# Fitting a minibinder to a DUF86 protein

How do you cover an oily surface when charges run all around it? That was the problem posed by our target, a DUF86 domain-containing protein from Methanosarcinaceae. Its site mixed leucines and other nonpolar residues with lysines, arginines and a polar loop.

Here is the target's sequence: MRSPLLYLSEMLDSSRNIKDFLQGMEKETFLKDEKTRSAVAHQLLILGEASKAIPADIKSRAPNLDWKGMACLLYTSPSPRD

And here is the starting design, an 85-residue helical minibinder: DDEEEELYDLIWDILMEGAIPANEERDEEILSRLRALRRSGSSPFGILQGLYILDLGDRARDTSDPAAQRRNRRLLARVLEILRQ

Computed backbone of the complex, before any changes:
Amino acid sequence: MRSPLLYLSEMLDSSRNIKDFLQGMEKETFLKDEKTRSAVAHQLLILGEASKAIPADIKSRAPNLDWKGMACLLYTSPSPRD
Amino acid sequence: DDEEEELYDLIWDILMEGAIPANEERDEEILSRLRALRRSGSSPFGILQGLYILDLGDRARDTSDPAAQRRNRRLLARVLEILRQ
């Protein structure tokens, strides 16, 4: 069984990876660059999957977050990727 | 396709423009857009909310600019209070 801290770390890493992917780009370029958008979508999938693995006792320490919505977004998203 | 474009537009605004220290007005605009997504039942709401909170948390923990850190800590506390409703 993996440590809950590893799943939290994966979520943070995914968010930071997206920021790294976008550094040095302009917004208009990003919005038209299918390769970068695909890389971002992959990181969002990783983030959502990691959030599913967070134990309930950890989630209860941040009850104000929409943990369920985070986990469900990637497969219920109107995004054409799904 | 308009919903997909809104997703990536908001990802950019959350992660790239929200990193600027003096952006409380922009954070309010981001929060307004997130609330609109929740009201419309748009599926990207949860992941975008998560991204915003993760990024704001990183900004609140960043010690490289103490004034920005204090500002971001206050904003994080306010955002978490709003989410309690």

Every structure and outcome here was computed, with predicted interfaces standing in for experiments. Each variant was built on the baseline, the best design so far, and its mutations were kept only if it did better. Mutations always refer to the binder.

## The polar rim and helix 1

We began with F45→K, in helix 3, where the phenylalanine lay against target D66. This variant was predicted to bind worse. The lysine found no lasting partner, despite the nearby acid, and binder Q49 lost its hydrogen bond to the D66 backbone. Perhaps the ring had helped seat that loop.

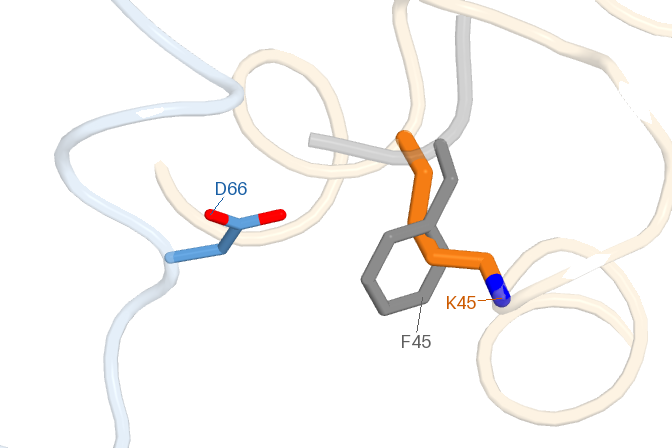
F45→K near target D66, with the old side chain gray, the new one orange and target residues blue. Each close-up shows one of several predicted models, with close polar atoms joined by dashes; the description keeps to bonds found in a majority of the models.

E4→V and D58→S came together, replacing acids that formed salt bridges with target R37 and R16, respectively. The pair left predicted binding about where it was. The valine only grazed R37 and the serine made no steady contact, so these bridges seemed dispensable, as exposed ion pairs often are.

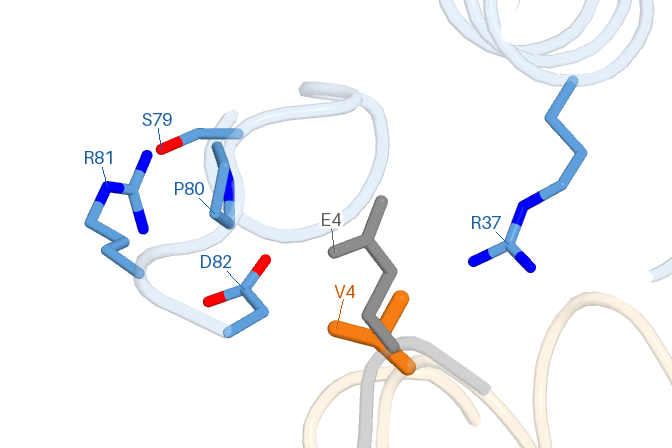
E4→V with target R37 and S79 to D82.

Next came W12→Y, in helix 1, where the tryptophan spread across target L22, M25, E26, K27 and F30. At a glance, the modelled change seemed neutral. Tyrosine gave up L22 but still covered E26, K27 and F30, and it hydrogen-bonded to the backbone of M25 and K27. Those bonds may have paid for the smaller ring.

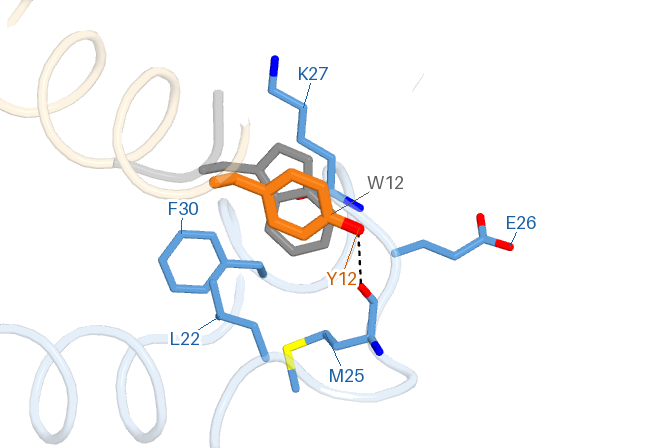
W12→Y among target L22, M25, E26, K27 and F30.

D9→W replaced an aspartate paired with target K27. The prediction marked it as lowering affinity. The tryptophan rested on target K27 and L31, but that packing apparently could not replace the charge pairing.

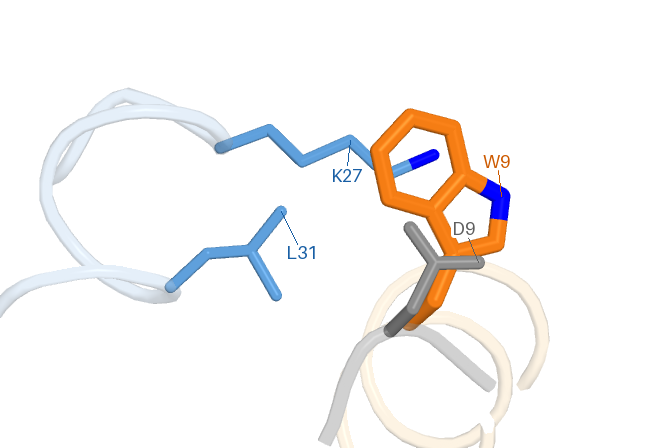
D9→W beside target K27 and L31.

W12→L returned to the tryptophan's broad patch, along with L83→T at a tail position with no steady contact. With both in place, binding was expected to fall far below the baseline. The leucine reached target L22, K27 and F30 but not M25 or E26, while the threonine hydrogen-bonded to the target's N64 backbone. Binder Y8 and I11 also came off target V40. Losing the aromatic ring was a plausible cause, though the mutations were not separated.

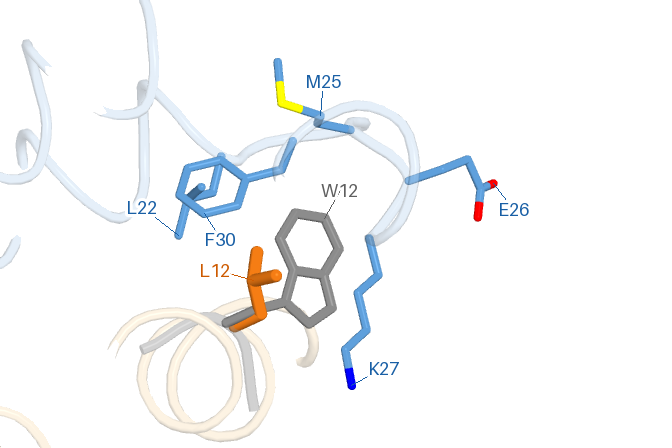
W12→L against target L22, M25, E26, K27 and F30.

E3→F and Y8→L changed a glutamate with no regular partner and a tyrosine packed against target F30, R37 and V40. After these mutations, predicted affinity was far lower. The phenylalanine found nothing to hold, and the leucine kept F30 and R37 but missed V40. Poorer filling there could explain it, although E3→F may have contributed.

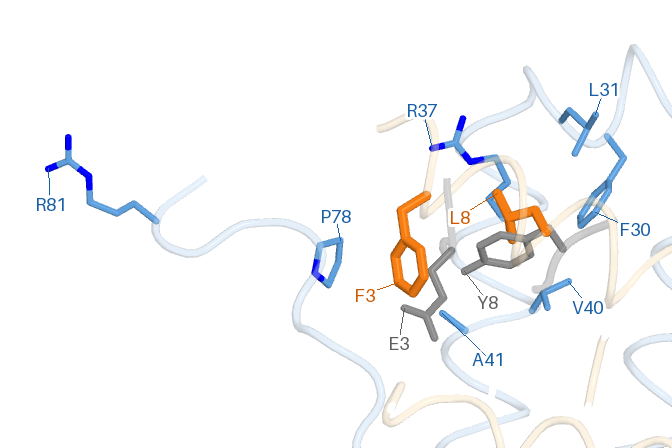
Y8→L and E3→F with target F30, L31, R37, V40, A41, P78 and R81.

## Helix 3 and its neighbours

F45→M offered another replacement for the ring on target D66. This variant bound worse in the model. Like lysine, methionine made no stable contact, and binder Q49 again lost its bond to the D66 backbone. With both a charged and a nonpolar chain falling short, the flat ring itself seemed to matter.

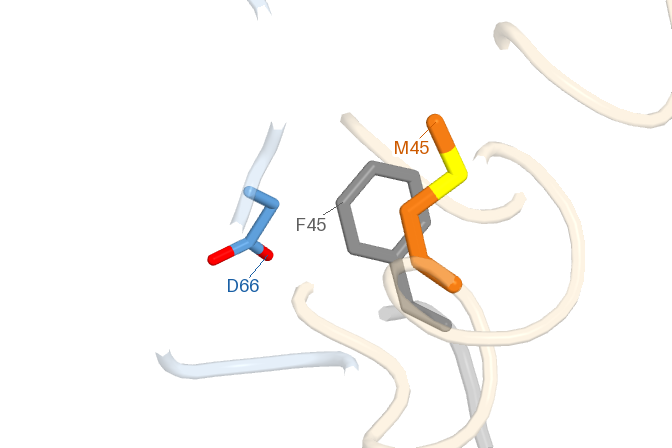
F45→M near target D66.

G46→I put a branched side chain where glycine had just brushed target D66, G69 and M70. Predicted binding was badly impaired. The binder shifted, the isoleucine settled on target T76, and binder I11, F45 and I47 lost contacts. There was probably no room for that bulk in the original pose.

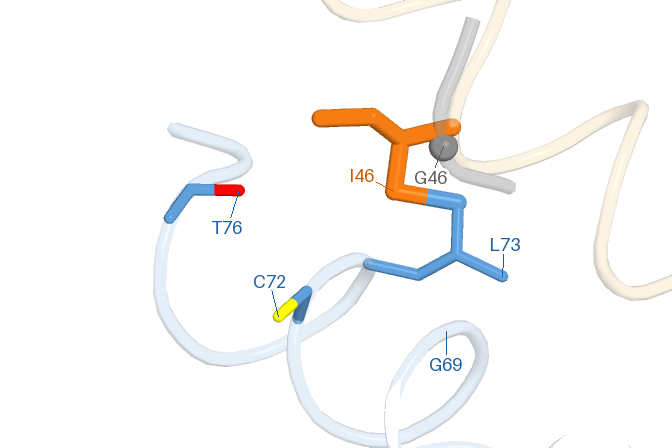
G46→I with target G69, C72, L73 and T76, the old binder overlaid on the new pose.

L54→N changed a leucine nestled among target M11, L12, S15 and L47. It seemed to hurt predicted binding. Of those partners, asparagine kept only L12. An amide is costly to strip of water and presumably suited this largely oily pocket poorly.

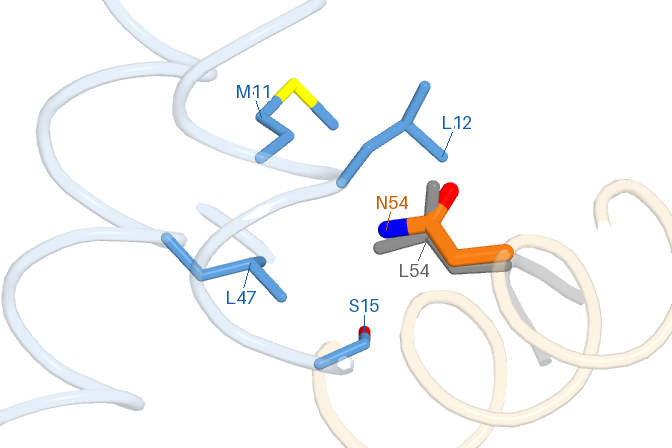
L54→N among target M11, L12, S15 and L47.

Then came L15→M, in helix 1 against target I18 and K19, with S43→P, in the loop before helix 3, where serine skimmed target L73 and S77. The computed verdict was higher affinity, and both entered the baseline. Methionine kept the leucine's partners and proline packed on target L74. Binder I47, L51 and L83 gained packing, while F45 and R84 lost theirs. A flexible methionine or a stiffer loop might have improved the fit, but neither was tried alone.

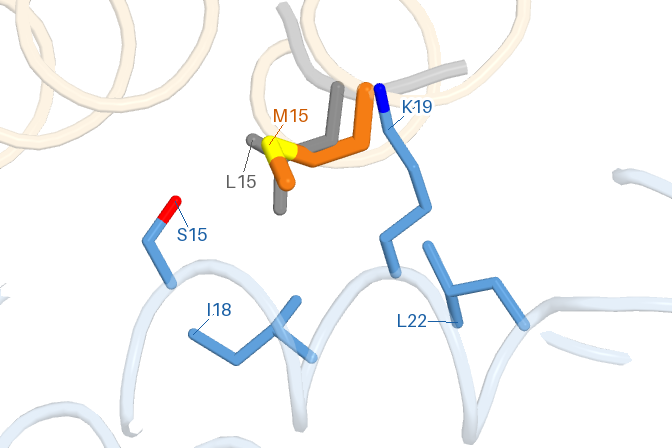
L15→M beside target S15, I18, K19 and L22.

L51→Y enlarged a leucine that now sat on target S15 and I18. Binding was expected to drop sharply. The tyrosine touched target S15 and L47 and hydrogen-bonded to K19, but the pose moved, pulling binder Y8 off target V40. The ring was probably too large for the space.

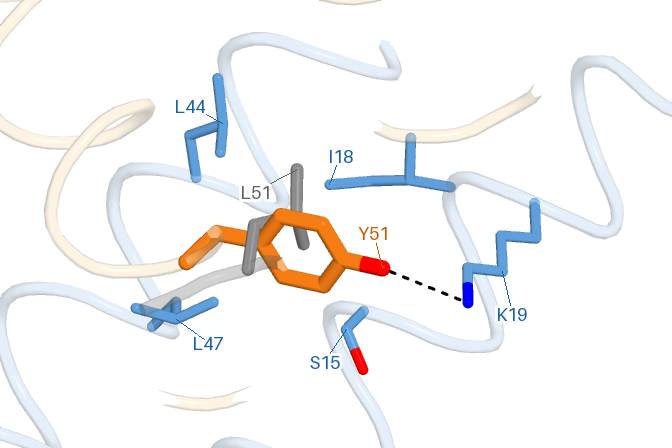
L51→Y with target S15, I18, K19, L44 and L47.

L51→F changed the same leucine, together with D13→F at an aspartate bridged to target K27. Afterwards, modelled affinity was much lower. Binder F51 still met target S15 and I18, whereas F13 hardly reached K27. Crowding, the missing bridge or both could have been responsible.

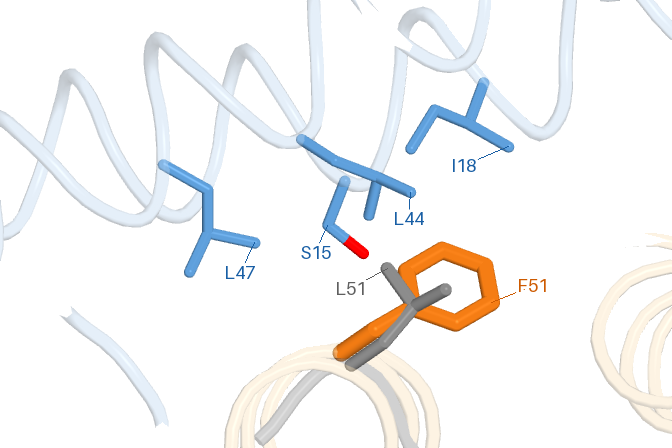
L51→F with target S15, I18, L44 and L47.

D13→L altered that K27 partner on its own. The variant was predicted to bind worse. Leucine made no steady contact, and binder E5 lost its bridge to target R37 as well. Together with the result at position 9, this suggested that K27 preferred acidic neighbours.

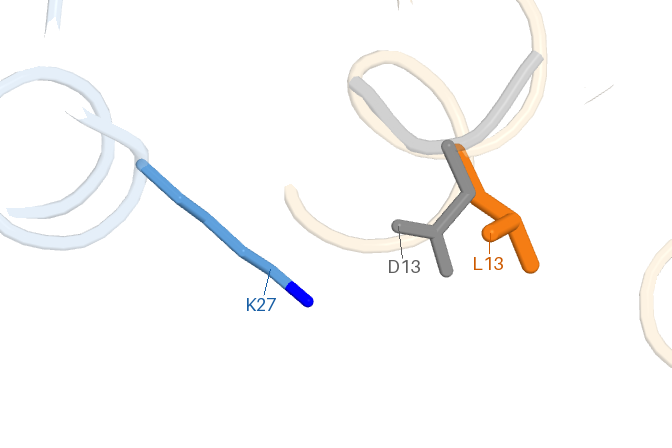
D13→L near target K27.

L54→I swapped the leucine on target M11, L12, S15 and L47 for its isomer. It hardly moved predicted binding. Isoleucine kept all but S15, which fitted the idea of a pocket that wants a nonpolar group of about this size.

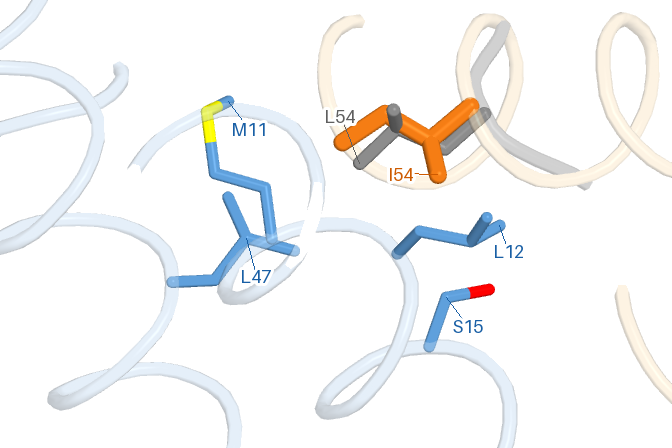
L54→I among target M11, L12, S15 and L47.

## The chain ends and the central pocket

D1→S changed the binder's first residue, which had no consistent target contact. It appeared to help predicted binding and joined the baseline. The serine had no steady partner either, although binder F45 regained target D66, I47 packed on target L47, and Q49 bonded to the target's N64 backbone. Removing a negative charge near target D82 might have helped, but the local contacts did not explain the gain.

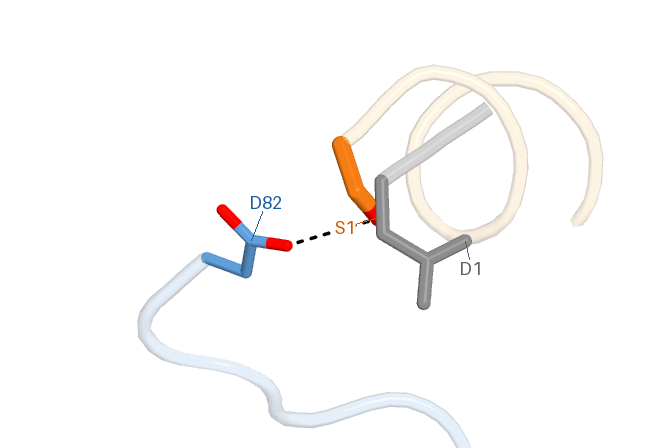
D1→S near target D82.

At the other end, L83→Y replaced a leucine now lying on target N64, L65 and D66. The model classed it as affinity-enhancing, so it too was kept. Tyrosine had the same partners, while binder L80 picked up target L65 and M15 picked up target L22. A broad ring with a polar tip may have covered this partly polar loop better.

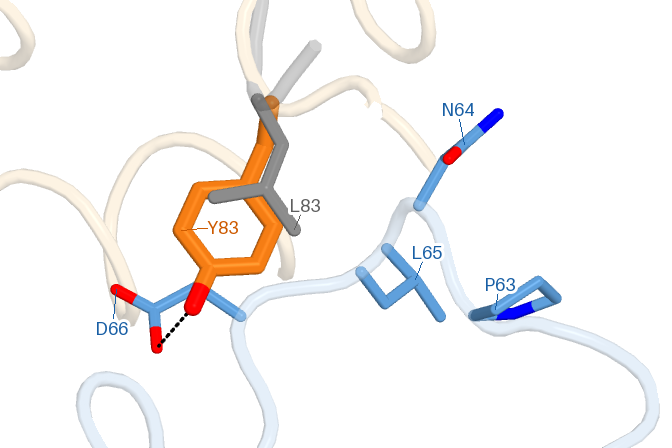
L83→Y against target P63, N64, L65 and D66.

E4→R reversed the charge of a glutamate bridged to target R37. Binding was expected to stay level with the baseline. The arginine paired with target D82 instead, apparently trading one bridge for another.

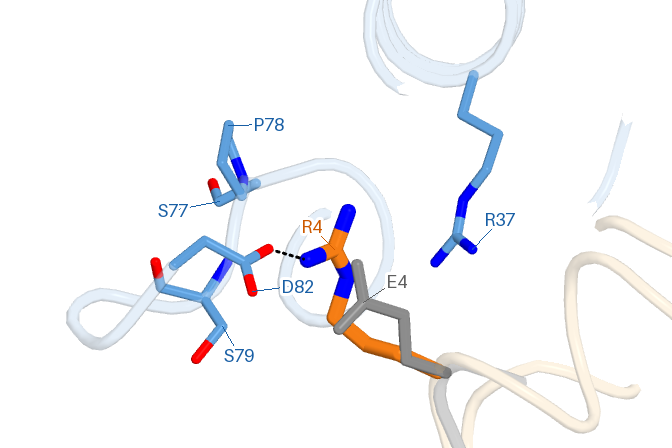
E4→R with target R37, S77, P78, S79 and D82.

I47→L and L54→P altered two hydrophobic residues of helix 3. The isoleucine had packed on target L44, L47, M70 and Y75, and the leucine on M11, L12, S15 and L47. After this pair, predicted affinity was far lower. The pose shifted, leaving the new leucine with only target L44 and the proline on target M70. Proline likely distorted the helix, though its share could not be separated from that of I47→L.

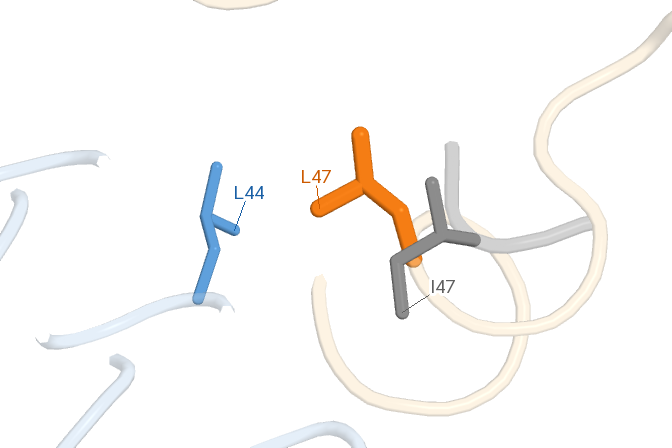
I47→L with target L44, the old binder overlaid on the new pose.

L54→I was also tried on the updated baseline, where the leucine still occupied the same pocket. This variant was predicted to bind about as well. Isoleucine now met target M11, L12, S15 and L47, again suggesting that either isomer could fill the space.

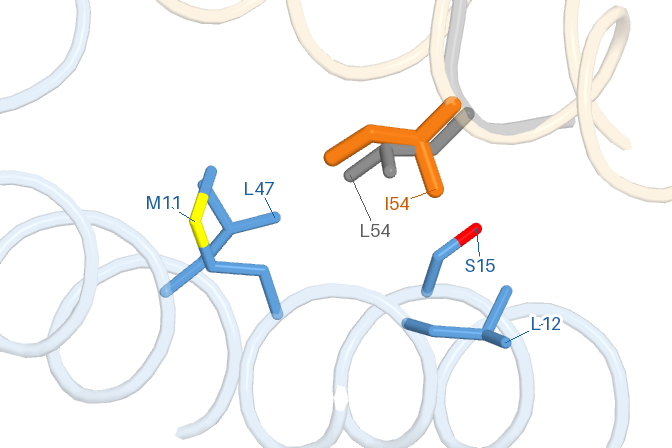
L54→I in the updated baseline, among target M11, L12, S15 and L47.

## The interface as a whole

The best design carried D1→S, L15→M, S43→P and L83→Y. It was predicted to bind far better than the start, with a confidently modelled interface.

Here is its sequence: SDEEEELYDLIWDIMMEGAIPANEERDEEILSRLRALRRSGSPPFGILQGLYILDLGDRARDTSDPAAQRRNRRLLARVLEIYRQ

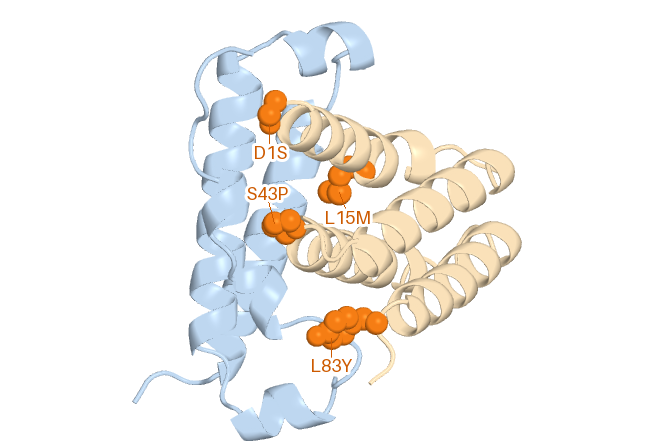
The final complex, with the target pale blue, the binder pale orange and side chains that differ from the start as orange spheres.

So what did this target want? On binder helix 1, the predictions favored aromatics: tyrosine at 8 against target F30, R37 and V40, and tryptophan or tyrosine at 12 over the patch around K27 and F30. Leucine at either position fared badly, though always alongside another mutation. They also favored aspartates at 9 and 13, flanking target K27, while the acids at 4 and 58 were negotiable.

On helix 3, they favored phenylalanine at 45, glycine at 46 and compact nonpolar side chains beyond: isoleucine at 47, leucine at 51, and leucine or isoleucine at 54. Around that core, they preferred tyrosine at 83 on the target's N64 to D66 loop, serine at 1, and methionine at 15 together with proline at 43.

The changes to avoid, by these predictions, were bulk at 46, rings at 51, an amide or probably a proline at 54, flexible chains at 45, and oily replacements for the acids beside target K27.